Target, a host attachment protein from an unclassified Aquabacter (possibly one domain of it): MTKITVPWKGWVFLCDGAKALVLENAGDAAHLDLKTIDVAVQPVPPTRALGTDRPGRVHESAGVSRSAVAETDLHAEAEAEFVKEAVDHLEKAAESHGVKHIVVVAPPRALGIVRDHMGASLKARVQGEVAKDLMNLPVGEIEKHLVA

Starting binder, an 84-residue minibinder: PGPDEQIESILERVAAALGLKDPDFIRVNVREITPEQRRKLLEALRDAIEFAEKYPDNPRIVRLRNSYASLVRDVEEAVRRANQ

Predicted complex (target, then binder):
């Protein structure tokens, strides 16, 4: 019975650890017409996130031993930082465009980061959350998940 | 040059197409991107995808390809819808 609605000019924010989308509804709540307005990607984890800068490269044991153990944790950390940056961009964009209705779509881990990182301004605009990974669907398929 | 050095050059070319300094985070505002920036971006992304297809067993390069292919799809769809 709980329905997600996206009114005219409402936004849909999709996010995971490597990509974020902001879509605006040019249609209405019954006939969605989602237009892409912003796309962000982190194509590979940054090399800098694997450790400190090069001072340890001549002193290989410090960089190599720490890097080998922590590489998976640094990738997860980079994904969390990407989500936080995407949320900050969303909040600024929503404020500047006067957007009052945002639906967040993200898999559970990314959604948790979004919830924990949102400022009060963004929280006031978020009217719905969908804990699903819809990022790689064509826009028409994303629309189907948000109408019914 | 090896594939790792080529990855860094690819990332820098993609960022440069948008006037960005950080190659590790690419953001495209579809409403603000100029046609010239879009053309350069799509050219750089397609070249990167072609390069990546030469290394199907390299997980980092496969991840790059998938990310960039996803970005091409969204930019092209946004252009298509904007021309309506």
């Amino acid at each position: 019975m709980t329905k997600i609605t996206v009114p005219w000019k409402g936004w849909v924010f999709l996010c995971d650890g490597a990509k974020a989308l902001v879509l605006e509804n040019a249609g209405d709540a019954a006939h969605l017409d989602l237009k892409t307005i912003d796309v962000a990607v982190q194509p590979v984890p940054p090399t800098r996130a694997l450790g400190t800068d090069r001072p340890g490269r001549v002193h290989e044991s410090a960089g190599v031993s720490r890097s080998a153990v922590a590489e998976t944790d640094l990738h997860a950390e980079a994904e969390a930082e990407f989500v936080k940056e995407a949320v900050d961009h969303l909040e600024k964009a929503a404020e500047s465009h006067g957007v009052k209705h945002i639906v967040v779509v993200a898999p559970p881990r990314a959604l948790g980061i979004v919830r924990d990182h949102m400022g009060a301004s963004l929280k006031a605009r978020v009217q719905g959350e969908v804990a699903k990974d819809l990022m790689n669907l064509p826009v028409g398929e994303i629309e189907k998940h948000l109408v019914a | 040059p090896g594939p790792d050095e080529q990855i860094e050059s690819i990332l820098e070319r993609v960022a440069a197409a948008l006037g960005l300094k950080d190659p590790d985070f690419i953001r495209v505002n579809v409403r603000e991107i100029t046609p010239e920036q879009r053309r350069k971006l799509l050219e750089a992304l397609r070249d990167a995808i072609e390069f990546a297809e030469k290394y199907p067993d390299n997980p980092r390069i496969v991840r790059l390809r998938n990310s960039y292919a996803s970005l091409v799809r969204d930019v092209e769809e946004a252009v298509r819808r904007a021309n309506q």

The site follows the edge of a target β-strand into the loop at P43–P46. Binder residues I26, V28 and V30 pair with that edge through backbone hydrogen bonds to target V41, V39 and I37. Binder helix 3 lies alongside, running from target P43 and V44 past K19 to D33 and V139.

Binding is judged from predicted complexes, so structures and outcomes alike are computed, not measured. Each variant adds mutations to the template, the best design so far, and only an improvement replaces it. Mutations always refer to the binder.

## Variant 1

Carrying L71S + D74E + R81Q, the binder is predicted to attach far less firmly. In the template, L71 covers target V39 and V41, while D74 and R81 form salt bridges with target K19 and D33. Serine offers little hydrophobic surface and glutamine has no charge, but the variant has no reliable placement, so its contacts cannot be examined.

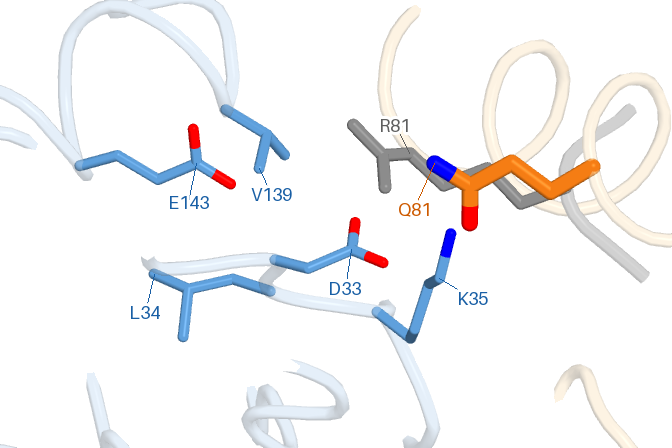
R81Q near target D33, K35 and V139, with the old side chain gray, the new one orange and target residues blue. Only one of the repeated predictions is pictured each time, with dashes for its possible hydrogen bonds; the description keeps to bonds found in a majority of the models.

## Variant 2

Against the template, the predicted binding of Y68R + S70N + R81M is judged far worse. On helix 3, R68 leaves target P43 for D16 and E79, while N70 and M81 keep no steady contact. The binder shifts, and its L11 loses target P43 and V44. The new salt bridge to target E79 apparently cannot compensate.

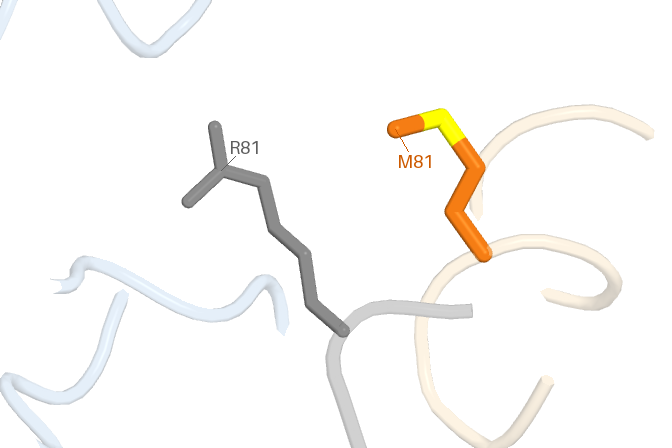
R81M, with the old binder laid onto the new pose and no target residue close enough to draw.

## Variant 3

One would expect D24E + F25V + V30K to bind more weakly than the template. These loop positions flank the binder's strand. E24 loses the salt bridge to target R48, and V25 keeps target F82 but trades E85 for Q42. K30 preserves the pairing with target I37, as a backbone bond allows. Which change costs most is unresolved.

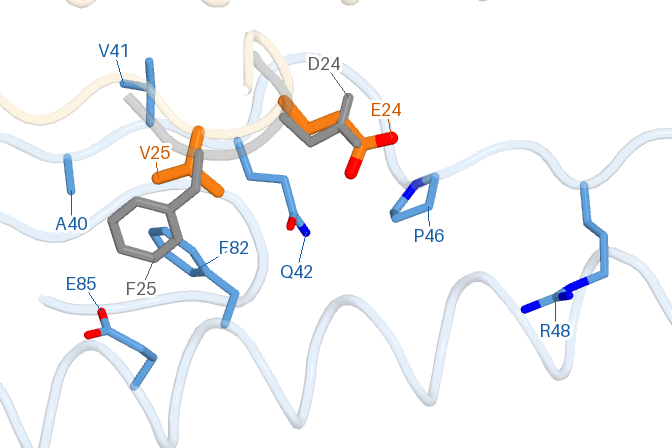
D24E and F25V near target Q42, P46, R48, F82 and E85.

## Variant 4

In the model, D24L + V28I + N29W seems to bind far less strongly than the template. L24 cannot pair with target R48, though I28 keeps its backbone bond to target V39. N29 only grazes the target, whereas W29 reaches its D38, H89 and H97. The binder shifts and its R27 stops packing on target D38, so the bulky ring may displace existing contacts.

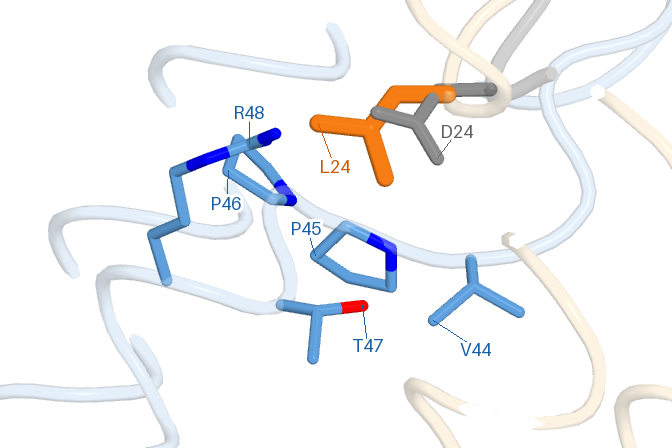
D24L beside target V44, P46 and R48.

## Variant 5

With D22M + V30I + R63A in place, predicted binding is about the same. Position 22 has no steady contact either way. The larger I30 adds packing on target T36 and V39, while A63 gives up target P45. Gain and loss may cancel, or both may be small.

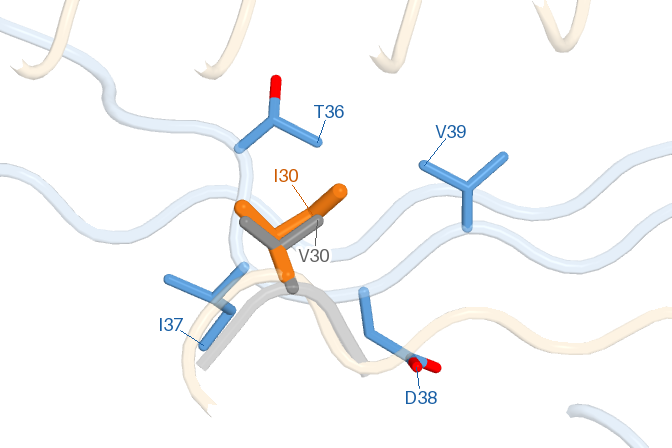
V30I beside target T36, I37 and V39.

## Variant 6

Carrying D4E + E12K + D74S, the binder is predicted to attach more firmly. Positions 4 and 12, in helix 1, make no steady target contact. S74 replaces the salt bridge to target K19 with a hydrogen bond and still packs on target V39, while binder S70 gains a backbone bond to K19. A small polar residue may let helix 3 settle better here, although serine's effect is not isolated. All three mutations enter the template.

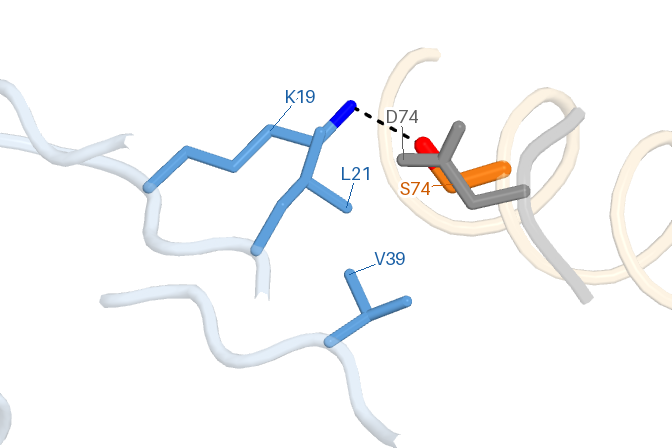
D74S near target K19, L21 and V39.

## Variant 7

The predicted binding of R27P + N29Y + Q84Y is judged far worse than the template's. R27 forms salt bridges with target D38 and E85 and packs on A40 and H89, whereas P27 hardly reaches the target. Proline also fits poorly into β-strands, making it a likely culprit. Y29 gains a hydrogen bond to target H89, and the terminal position 84 stays marginal.

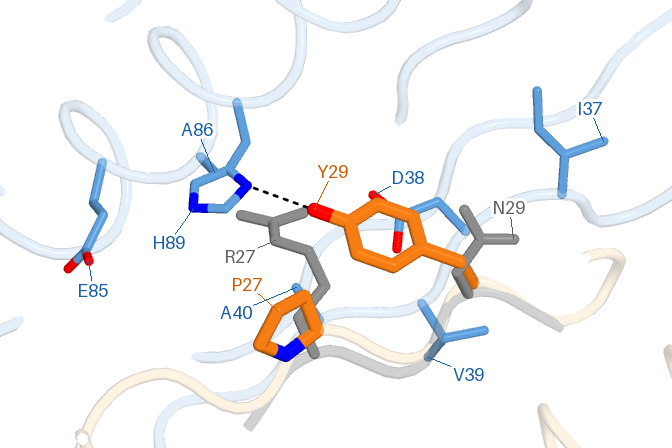
R27P and N29Y facing target D38, A40, E85 and H89.

## Variant 8

One would expect N29K + S70I + S74L to bind much more weakly than the template. Position 29 remains peripheral. Both serines hydrogen-bond to target K19, which their replacements' side chains cannot do: I70 merely rests against it, and L74 packs on target L21 and V39. Crowding a lysine with hydrophobic groups may cost more than the packing returns.

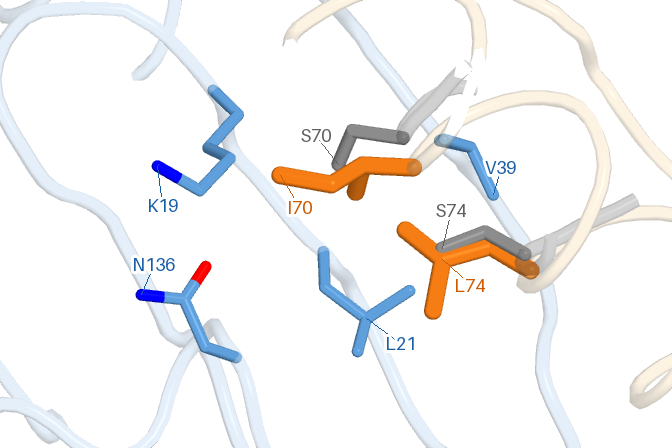
S74L and S70I around target K19, L21 and V39.

## Variant 9

E8N + S74V + E77Y seems, in the model, to bind far less strongly than the template. Position 8 has little contact to lose. V74 packs on target L21 and V39, and binder S70 loses its bonds to K19. E77 packs on target P138 and V139 and hydrogen-bonds to the V139 backbone, but Y77 keeps none of this. Either helix 3 mutation could account for the drop.

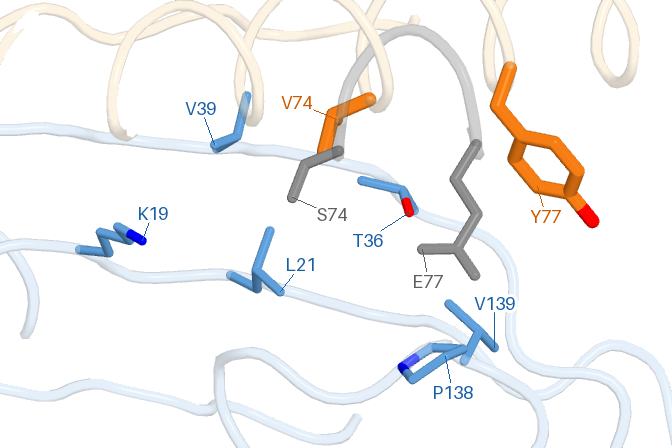
S74V and E77Y near target K19, V39, P138 and V139.

## Variant 10

With E8R + L64V + S70A, the binder plausibly matches the template in predicted binding. R8 makes no steady contact, and V64 packs on target P43 instead of V44. A70 has no hydroxyl but keeps the backbone bond to target K19, suggesting that small size matters more here than a polar side chain.

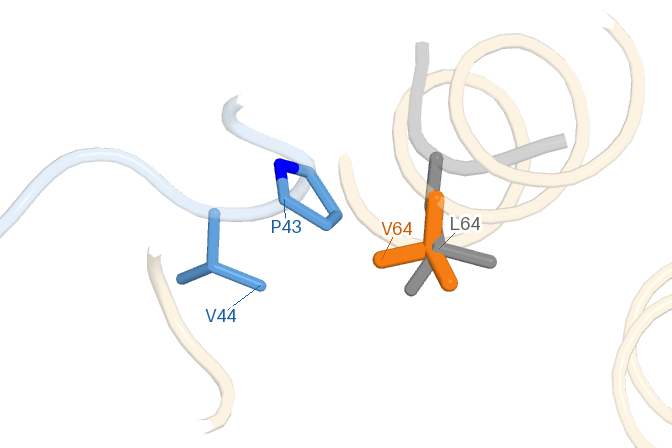
L64V beside target P43 and V44.

## Variant 11

Carrying S67D + A78P + R81H, the binder is expected to attach far less firmly. D67 gains a salt bridge to target K19, but binder S70 and S74 lose their bonds to that lysine. P78 leaves target T36 and, lacking an amide hydrogen, may distort helix 3. H81 packs on target K35, without arginine's salt bridges to D33 and E143.

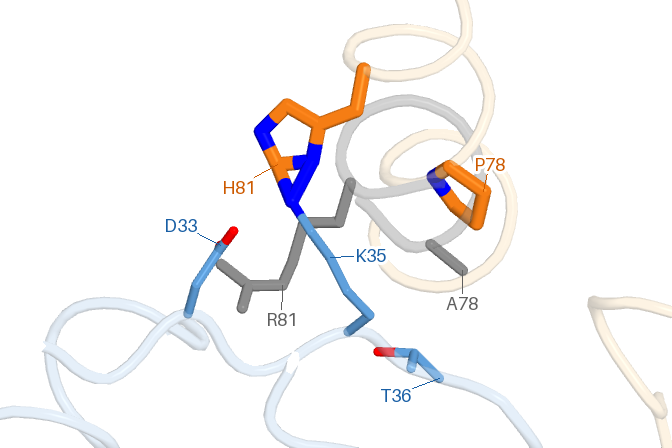
R81H and A78P near target D33, K35 and T36, with the old binder laid onto the new pose.

## Variant 12

The predicted binding of L11W + F25R + R31Q is judged equivalent to the template's. W11 moves from target P43 to P45 and P46. R25 still packs on target F82 and forms a salt bridge with E85, as binder R27 loses its own. Q31 keeps target I37 but gives up the salt bridge to E24. These exchanges appear to balance.

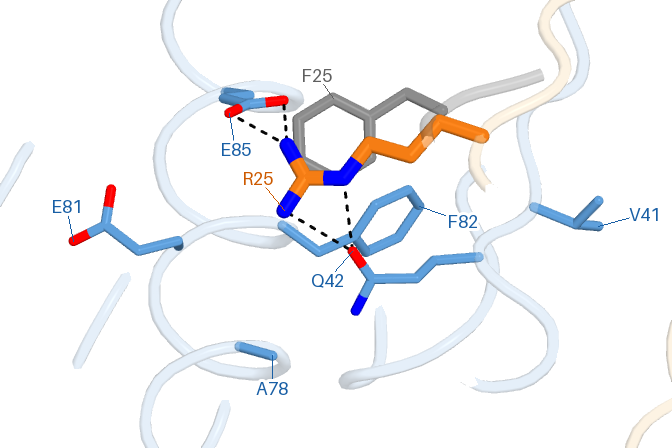
F25R near target Q42, F82 and E85.

## Variant 13

One would expect L11V + I26L + E77R to bind much more weakly than the template. The shorter V11 loses target P43, while L26 preserves the strand's contacts with target V41 and P43. R77 only brushes target N136–P138 and loses the V139 backbone bond, plausibly because arginine cannot accept a hydrogen bond as glutamate does.

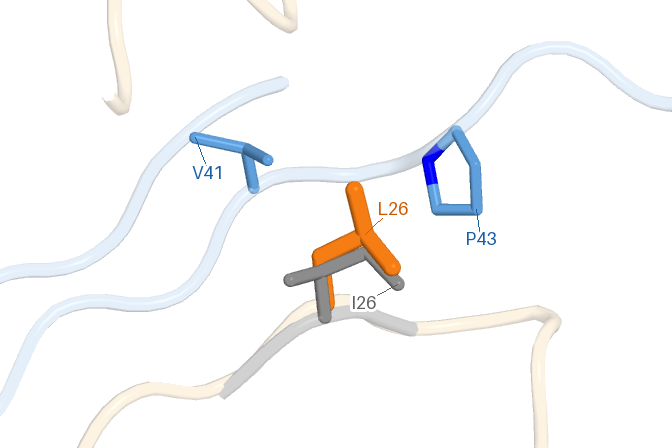
I26L against target V41 and P43.

## Variant 14

L64S + Y68F + E77M seems, in the model, to bind less strongly than the template. S64 trades packing on target V44 for a hydrogen bond to the P43 backbone, and F68 still packs on P43. M77 has no steady contact, again pointing to a role for glutamate at target V139, though position 64 may contribute.

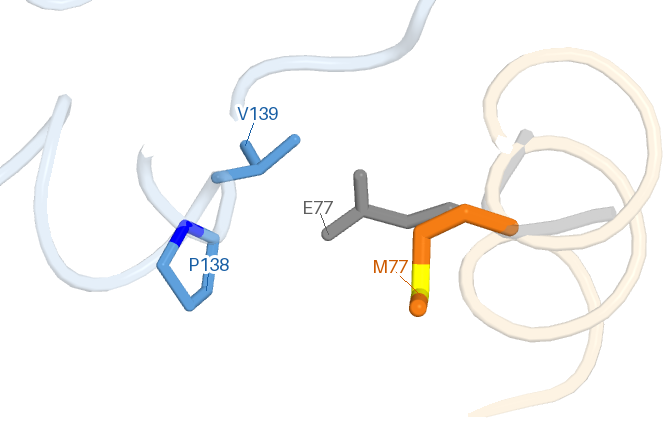
E77M near target P138 and V139.

## Variant 15

With D24T + R60E + R81D, predicted binding is about the same. T24 gives up target R48 and packs on V44 and P46. E60 sits near the like-charged target E71 but hydrogen-bonds to H75. D81 loses arginine's whole network, including target D33 and E143. The contacts do not explain this tolerance, which warns against blaming position 81 alone for earlier losses.

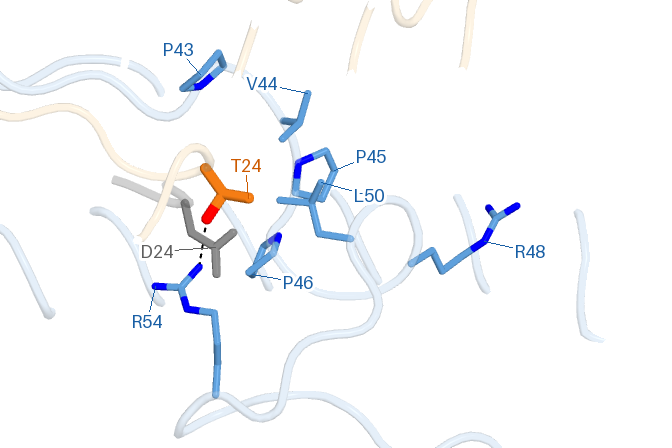
D24T near target V44, P46 and R48.

## Variant 16

Carrying D24G + F51L + A78G, the binder is predicted to attach more firmly. G24 gives up target P46 and R48, G78 only grazes target T36, and position 51, in helix 2, has no steady contact either way. The gains appear elsewhere: binder F25 reaches target H89, and binder R60 packs on target V44. Glycine may let the loop settle differently, but no single mutation can be credited. All three enter the template.

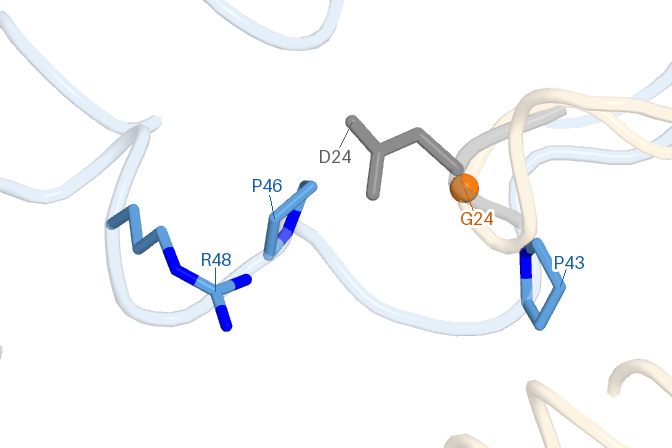
D24G near target P43, P46 and R48.

## Variant 17

Against the updated template, the predicted binding of G24N + R60L + R63Y is judged equivalent. N24 gains a hydrogen bond to the backbone of target V44, while L60 loses those to target P45 and T47. Y63 extends the packing on target V44 and P45 to P43, as suits a ring beside prolines. Glycine is apparently not essential at 24.

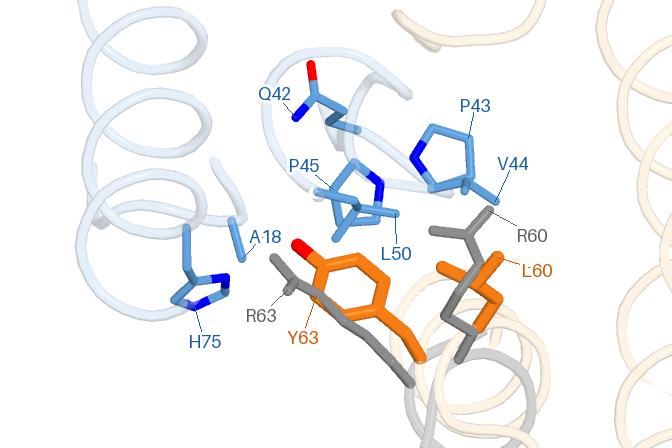
R63Y and R60L near target P43, V44 and P45.

## Variant 18

One would expect Y68F + R80E + R81N to bind more weakly than the template. F68 now only grazes target P43, and position 80 has no steady contact. N81 keeps just a backbone bond to target K35. Since aspartate is tolerated at 81 in variant 15, the lost salt bridges are an incomplete explanation, and weaker packing around target P43 and V44 may matter too.

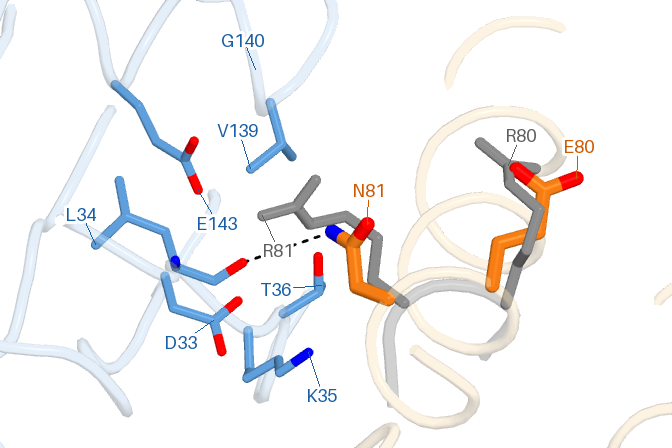
R81N and R80E near target D33, K35, V139 and E143.

## Variant 19

P23V + R63E + E77I seems, in the model, to bind far less strongly than the template. In the template, P23 lightly touches target P43, R63 packs on target V44 and P45, and E77 bonds to target V139. Isoleucine's side chain cannot make that bond, and valine may loosen the loop, but no dependable pose emerges to check either idea.

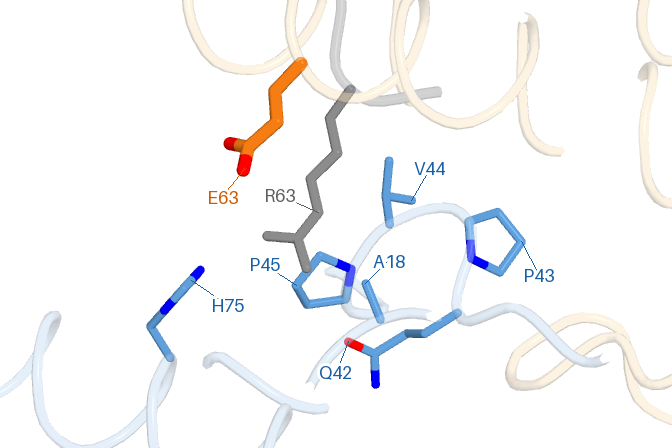
R63E near target P43, V44 and P45, with the variant laid onto the earlier design's pose.

## The final design

Variant 16 is the best overall, carrying D4E + E12K + D24G + F51L + D74S + A78G. Its interface is confidently modelled, and its predicted binding is far better than the starting binder's.

Final binder: PGPEEQIESILKRVAAALGLKDPGFIRVNVREITPEQRRKLLEALRDAIELAEKYPDNPRIVRLRNSYASLVRSVEEGVRRANQ

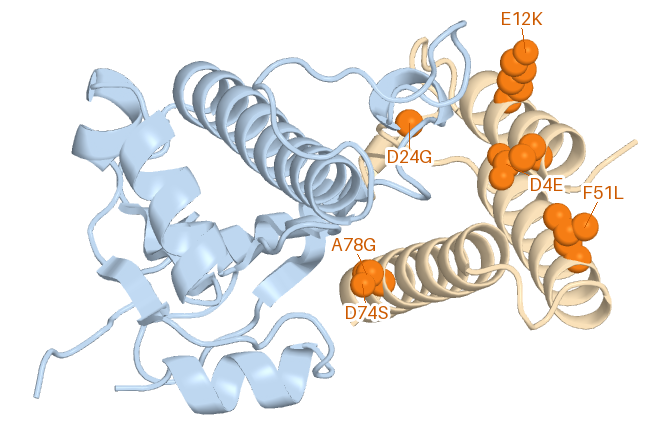
The whole final complex, with the target pale blue, the binder pale orange and side chains that differ from the start as orange spheres.

## What this target wants

Since mutations always come in groups, these preferences are inferences. The predictions favor a binder strand whose positions 26, 28 and 30 pair with target V41, V39 and I37, with arginine at 27 reaching target D38 and H89. Binder L71 and V75 supply hydrophobic cover around target V39, and L11, L64 and Y68 do so at target P43 and V44. At binder 25, phenylalanine or arginine can lie against target F82.

Near target K19, the predictions favor small binder residues: serine at 74, and serine or alanine at 70. They also favor glutamate at 77, bonded to the target V139 backbone, as every variant replacing it fares worse. Binder positions 24, 60 and 63 accept varied side chains. Binder R81 is well connected but not indispensable.

The predictions disfavor proline at binder 27 or 78, large side chains at 29, replacement of Y68, and larger hydrophobic residues at 70 or 74. Throughout, a new contact is no guarantee of better predicted binding, especially when existing ones are lost.